The target is translation machinery-associated protein 16 from Agaricomycetes.

Target sequence: MAPASTSKAAAATKKVKKEKLFHPASRKAGQLARHALRKGKLVDLYGFFYHAVPEEGVLTLEELHHIISDVWLTRFDEELEAERSARRKGRPKSAKEMKLEELKLREAEIYRTGMEVIDLTHPPTVELFRRWDQKEVAFIQLLRFIRIFSTDPQLALVSRPGKHLSITVPPPVPDDAMDLAEENEIKFA

Starting minibinder: QSDVQMSRRQIRQMLSRLIRLMRRVAGGSGADSKRLLRILRRIIRRFWRALIEFRLRRRRRRRRKRD

Co-folded model of the target and the binder:
């Protein structure tokens, strides 16, 4: 019936990737991904993590969880406190206060049930991510993503293995793999 | 539309939250606190650099306009 939930919706819209229709195709995918957020909001998420990745090496999974739970998910707490402090006693919550509370609850539930994030524990992905110019969200789509859970911090399920050639070539870490993966992959790419 | 970068205000807001978190974590003494502090200092430094970059770009544009 519904072959794929989120990925399938994106795929279906991607099939209408009409260059002539396209600009709209990107927006149509945005319509289907209304729940997935506008491009600007995704860039905030990826922009944040772009600054969170270390200059060398990768994050540990534990560090990634700390960054999510203690930094990313709390990013609106100051604004929420300001809305609460500005509200006079006995008055109803402002629309902004309600929206921020709802967002925090929703994000906490997503994190509890499986948050998809760029695999910042994966060296090839982090290397590529460091090179991102912070403009093209499509570049991010080529990276490896994992699904991680606040309730099981040691679990990381690969949700997108990564499409970028630097990722799909055999393991990069051993000296042997490095010789094959990076220099011989595609003469030109 | 193809250019999607955190705004200066977004960066300053994130910096404010990072500094607040750093203070909170500094009150702890476990190994987790030390690790998180190290991560936070690094992230804070990068966000500060992003603000400086905005400032430098505006100075270069102003100098070109003046000339």

All structures and binding outcomes here are computed predictions, not measurements.

## Variant 1

Does the starting binder, our first template, lose affinity with the replacements M6H, R35H and R46Y?

Prediction: Yes, a great deal. In the template, M6 rests on target G47, R35 forms a salt bridge with target E62, and R46 hydrogen-bonds to the target backbone at Y50 and V53. The variant has no reliable pose, and no single replacement can be blamed.

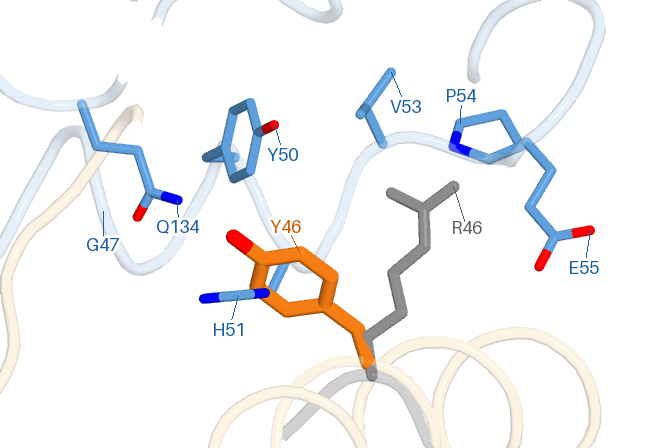
R46Y overlaid on the template's pose near target Y50, H51 and V53, with the old side chain gray, the new one orange and target residues blue. Each close-up shows one of several predicted models, with close polar atoms joined by dashes; some don't hold up in repeat predictions, and the text doesn't count them.

## Variant 2

Is binding preserved in the V4D variant?

Prediction: No, it is sharply reduced. The binder's loop residue V4 packs against target V43 and K135, and with aspartate no dependable pose emerges. This template may rely on that nonpolar contact.

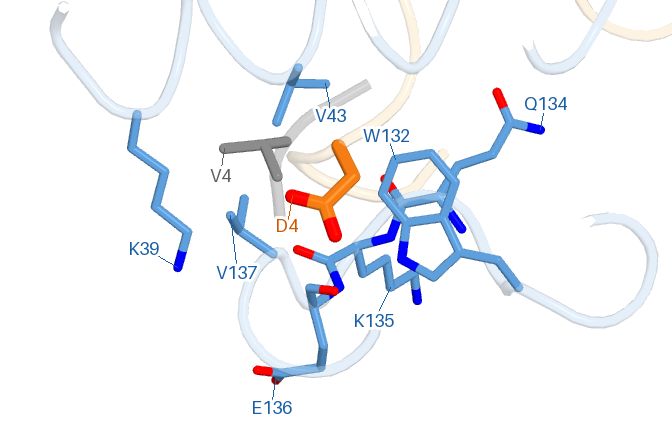
V4D overlaid on the template's pose near target V43 and K135.

## Variant 3

Is R17T a stronger or weaker binder than the template?

Prediction: Weaker. From binder helix 1, R17 lies along target T74 to D77 and hydrogen-bonds to the backbone of T74 and R75. The variant's placement is uncertain, but threonine is probably too short to do the same.

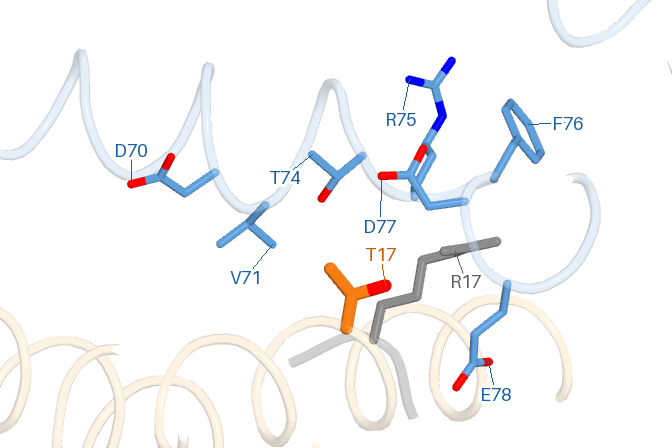
R17T beside target T74, R75, F76 and D77.

## Variant 4

If the template acquires V4Q, R20K, R46Y and F47T, which way does binding move?

Prediction: Steeply downward, most likely, with no trustworthy pose. Binder R20 only grazes target E78, but V4, R46 and F47 all sit in the interface, F47 against target F48 and H51. Threonine offers no ring there, though the effects cannot be separated.

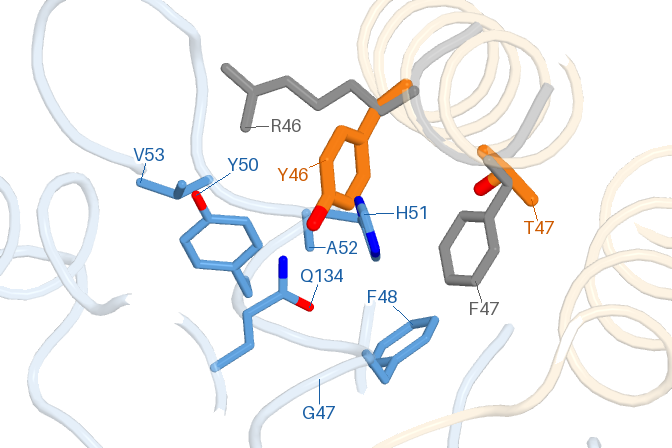
R46Y and F47T overlaid on the template's pose near target F48, Y50 and H51.

## Variant 5

Does the M14L variant lose affinity?

Prediction: No, it gains affinity. In helix 1, M14 touches target F48 and R75, while leucine also reaches V71 and W72. Its branched side chain seems to fill this largely hydrophobic patch better. Elsewhere, binder Q13 gains contact with target F76, and binder I39 and R42 lose some packing. This becomes the template.

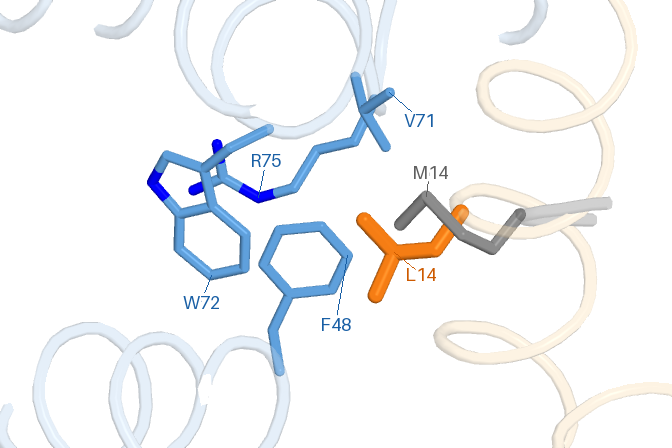
M14L among target F48, V71, W72 and R75.

## Variant 6

Is binding preserved with Q1R, R24H, R42A and F47W?

Prediction: No, it drops greatly, and no credible pose remains. Binder Q1 has no steady contact, but R24 and R42 form salt bridges with target D70 and E55. Losing that charge may be costly, as may crowding target F48 and H51 with tryptophan.

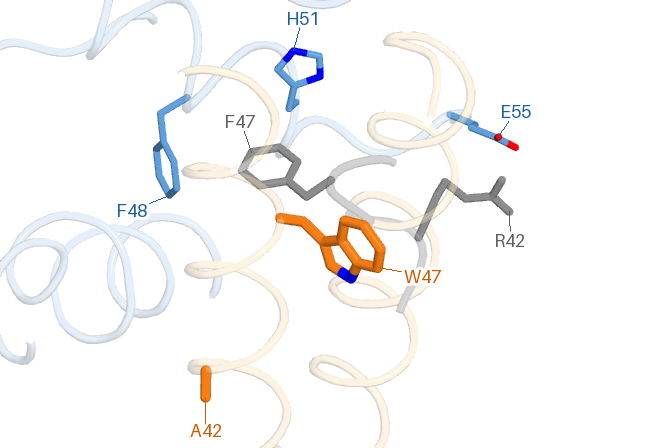
F47W and R42A near target F48, H51 and E55.

## Variant 7

Is D3E stronger or weaker than the template?

Prediction: Much weaker, with no reliable pose. The binder's loop residue D3 only brushes target Q134, and glutamate keeps its charge, so the contacts do not explain this result.

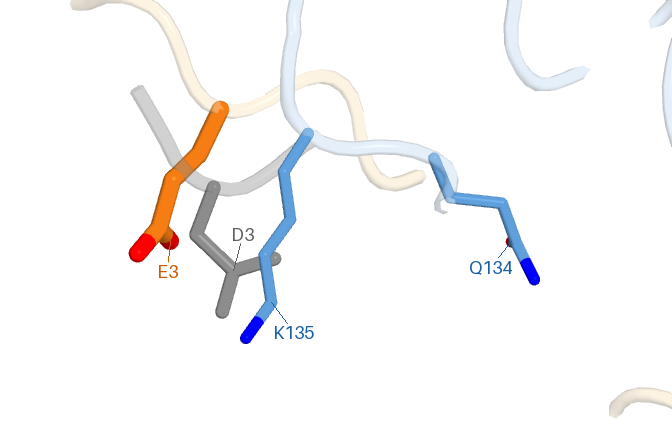
D3E near target Q134 and K135.

## Variant 8

Which way would R9H, L21W, R24Q and R35W move binding?

Prediction: Far downward, most likely. Binder R9, R24 and R35 pair with target E79, D70 and E63, respectively, and L21 packs against target H66, D70 and V71. The variant cannot be placed with confidence, perhaps because it trades positive charge for bulk against an acidic surface.

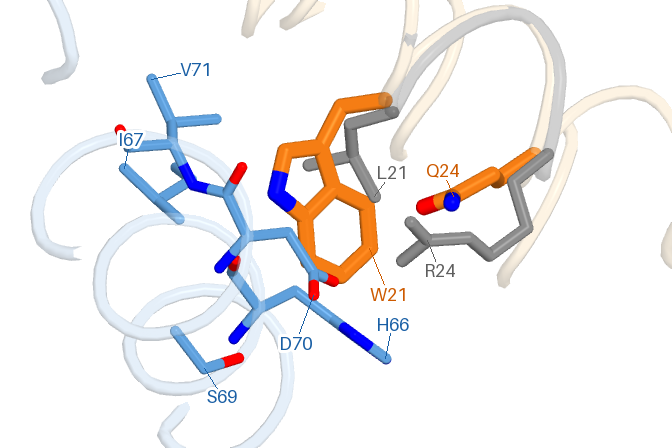
L21W and R24Q overlaid on the template's pose near target H66, D70 and V71.

## Variant 9

Does a variant with Q1N, V4D and I43M lose affinity?

Prediction: No, it gains. In binder helix 2, I43 touches target A52, and the longer methionine adds F48 and I67. Position 1 stays free, while D4 gives up valine's contacts with target V43, W132, Q134 and K135. Binder R42 and R46 gain hydrogen bonds to target V53 and H51.

Methionine's reach is a plausible, though not isolated, cause. V4D was harmful alone in variant 2, so its effect appears to depend on context. All three replacements enter the template.

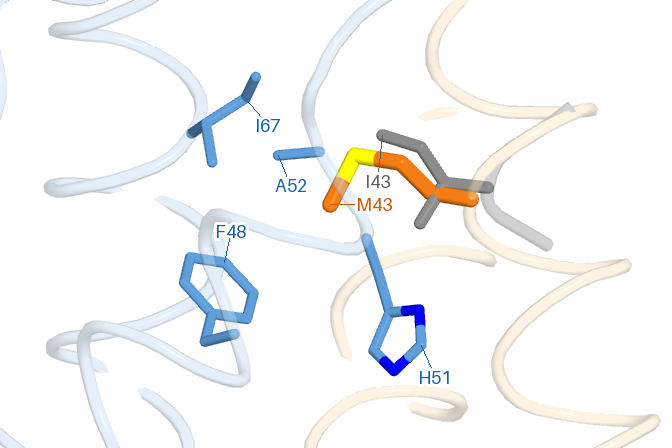
I43M among target F48, H51, A52 and I67.

## Variant 10

Is binding preserved in the L18Y variant?

Prediction: No, it is greatly reduced. In helix 1, L18 packs against target V71. Tyrosine instead meets target H66 and hydrogen-bonds to D70, with the binder in a different pose. The ring is probably too large for leucine's place.

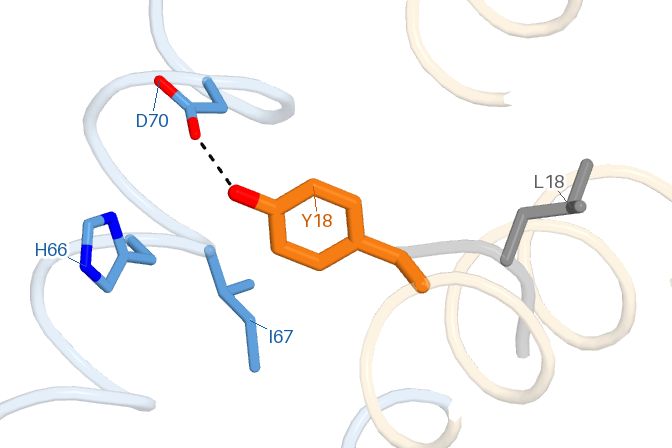
L18Y near target H66, I67 and D70, with the old binder overlaid on the new pose.

## Variant 11

Is Q13R stronger or weaker than the template?

Prediction: Stronger. In helix 1, Q13 lies against target F76 and hydrogen-bonds to E79. Arginine keeps the F76 contact, adds R75 and forms a salt bridge with E79. A long, positive side chain seems well matched to an aromatic ring beside an acid. Q13R is carried forward.

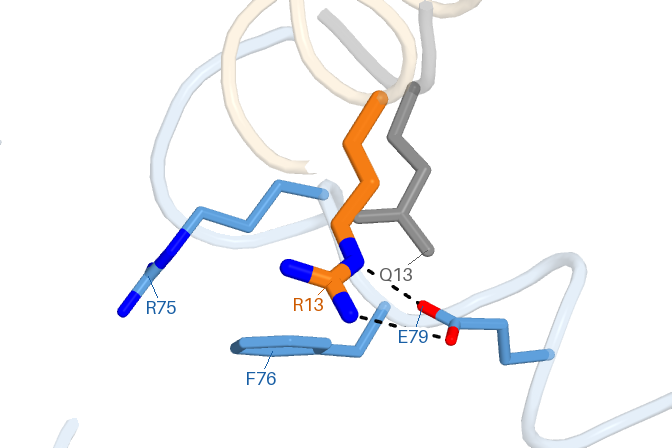
Q13R beside target R75, F76 and E79.

## Variant 12

If the template acquires S7H, where does binding go?

Prediction: Sharply downward, most likely. The binder's loop residue S7 lightly touches target D44, whereas histidine finds no steady partner. The pose shifts, binder M6 leaves target D44 and G47, and binder Q10 loses its hydrogen bond to D44. A small residue may be needed to seat this loop.

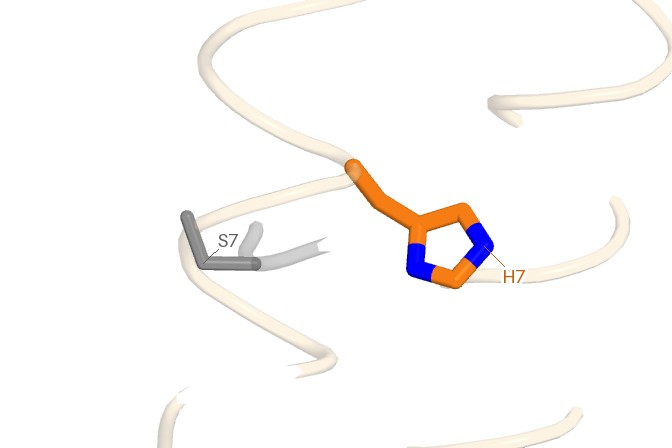
S7H with the old binder overlaid on the new pose, and no target residue close enough to draw.

## Variant 13

Do R17Y, L21Y and M43Y together cost affinity?

Prediction: Yes, heavily. Binder R17 hydrogen-bonds to target T74, L21 lies on target D70 and V71, and M43 on target F48, H51 and A52. No dependable pose survives. Rigid rings may not fit these sites, though any one could be responsible.

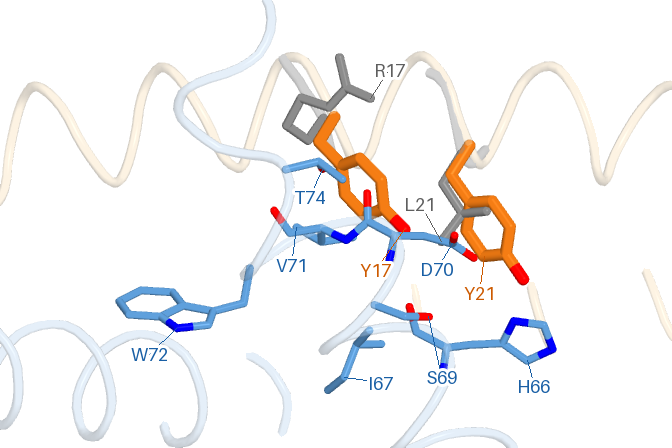
R17Y and L21Y overlaid on the template's pose near target D70, V71 and T74.

## Variant 14

Is binding preserved when the current template takes D3E?

Prediction: Yes, essentially. Neither residue makes steady contact with the target. The contrast with variant 7 may reflect this template's looser N-terminal tip, with V4 gone. The template keeps D3.

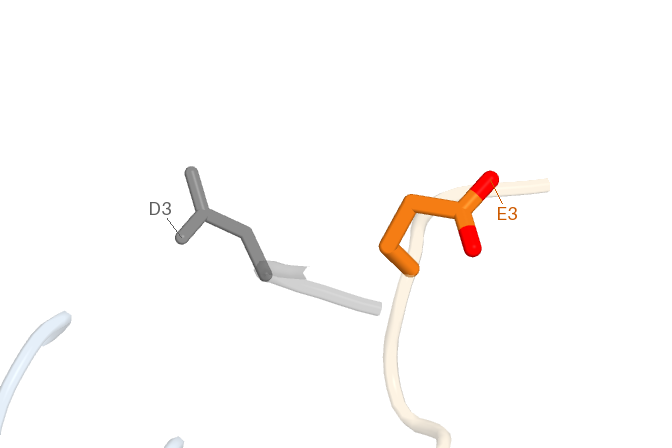
D3E with the old binder overlaid on the new pose, and no target residue close enough to draw.

## Variant 15

Is V25L stronger or weaker than the template?

Prediction: Neither, about on par. At this helix 1 position, neither side chain engages the target steadily. Binder R46 loses a hydrogen bond to the backbone of target Y50, at no evident cost. V25 stays.

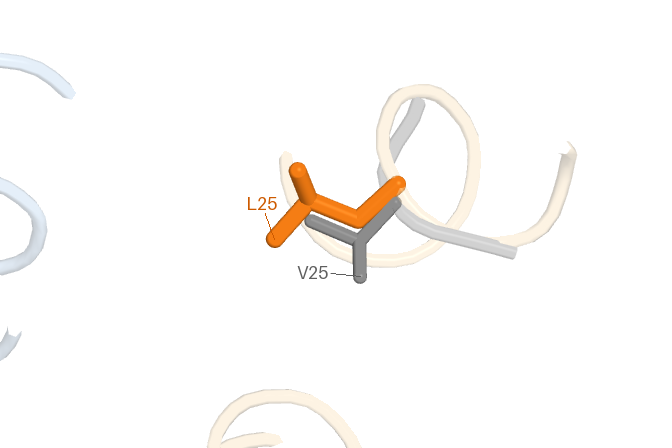
V25L, with no target residue close enough to draw.

## Variant 16

Which way would Q10T, R17Q, R20K and F47Y move binding?

Prediction: Upward, most likely. Binder T10 keeps the hydrogen bond to target D44 and adds packing there. Q17 loses target R75 but holds V71 and the hydrogen bond to T74. K20 forms a salt bridge with target E78, which arginine only grazed, and Y47 retains target H51 while leaving F48.

In the binder's loop, Q5 now meets target Q134 and K135, and the S7 backbone bonds to D44. The added contacts may explain the gain, but no replacement is isolated. All four are kept.

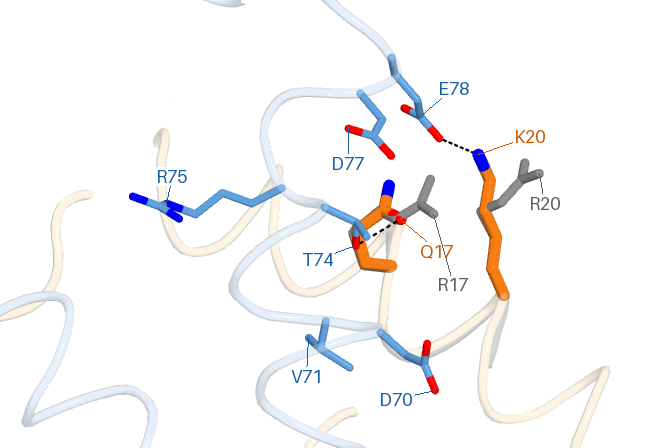
R17Q and R20K near target V71, T74, R75 and E78.

## Variant 17

Does a variant with Q17L, R35Y, R46Q and Y47R lose affinity?

Prediction: Yes, severely, with no reliable pose. Leucine cannot make binder Q17's side-chain hydrogen bond to target T74, and tyrosine cannot replace binder R35's salt bridge with target E63. Binder R46 and Y47, both touching target H51, also change, so the cause remains open.

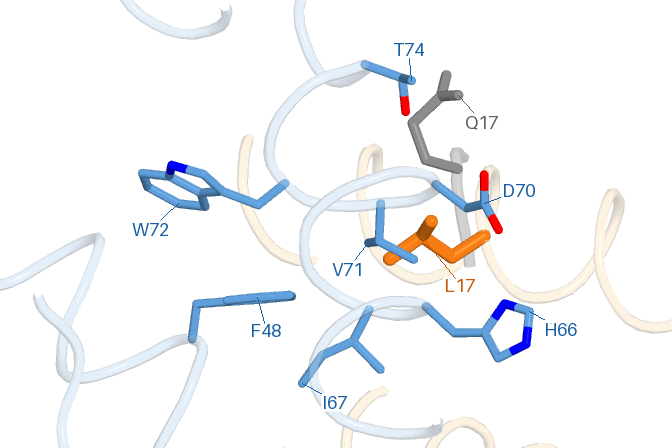
Q17L overlaid on the template's pose near target V71 and T74.

## What the target wants

Variant 16 is the best overall, predicted to bind far better than the start. It carries Q1N, V4D, Q10T, Q13R, M14L, R17Q, R20K, I43M and F47Y.

Final sequence: NSDDQMSRRTIRRLLSQLIKLMRRVAGGSGADSKRLLRILRRMIRRYWRALIEFRLRRRRRRRRKRD

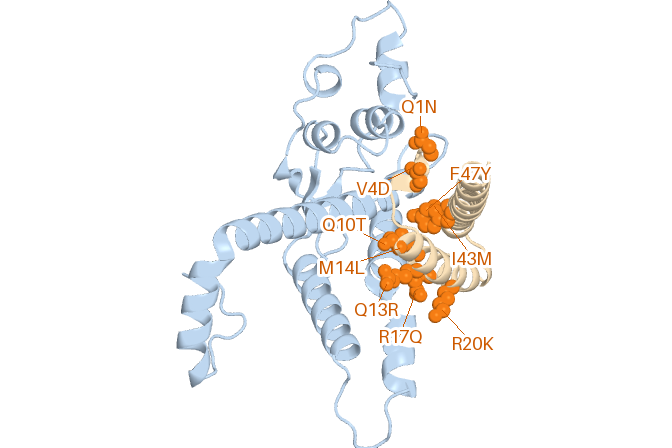
The final complex, with the target pale blue, the binder pale orange and side chains that differ from the start as orange spheres.

The predictions favor an aliphatic core, with binder L14, L18, L21 and M43 covering the target surface around F48, A52, V71 and W72. Around it they favor positive side chains: binder R13, K20, R24 and R35 pair with target E79, E78, D70 and E63, respectively. Polar groups complete the fit, with the binder's small S7 and T10 at target D44, and a long hydrogen-bonding residue at binder position 17 for target T74. Binder R46 and an aromatic ring at 47 meet target H51.

The predictions disfavor tyrosine at binder position 18, histidine at 7 and threonine at 17. Rings at 21 and loss of arginine at 24, 35 or 46 also look risky, though these appear only in combinations. Replacements at 3 and 4 need judging afresh on each template.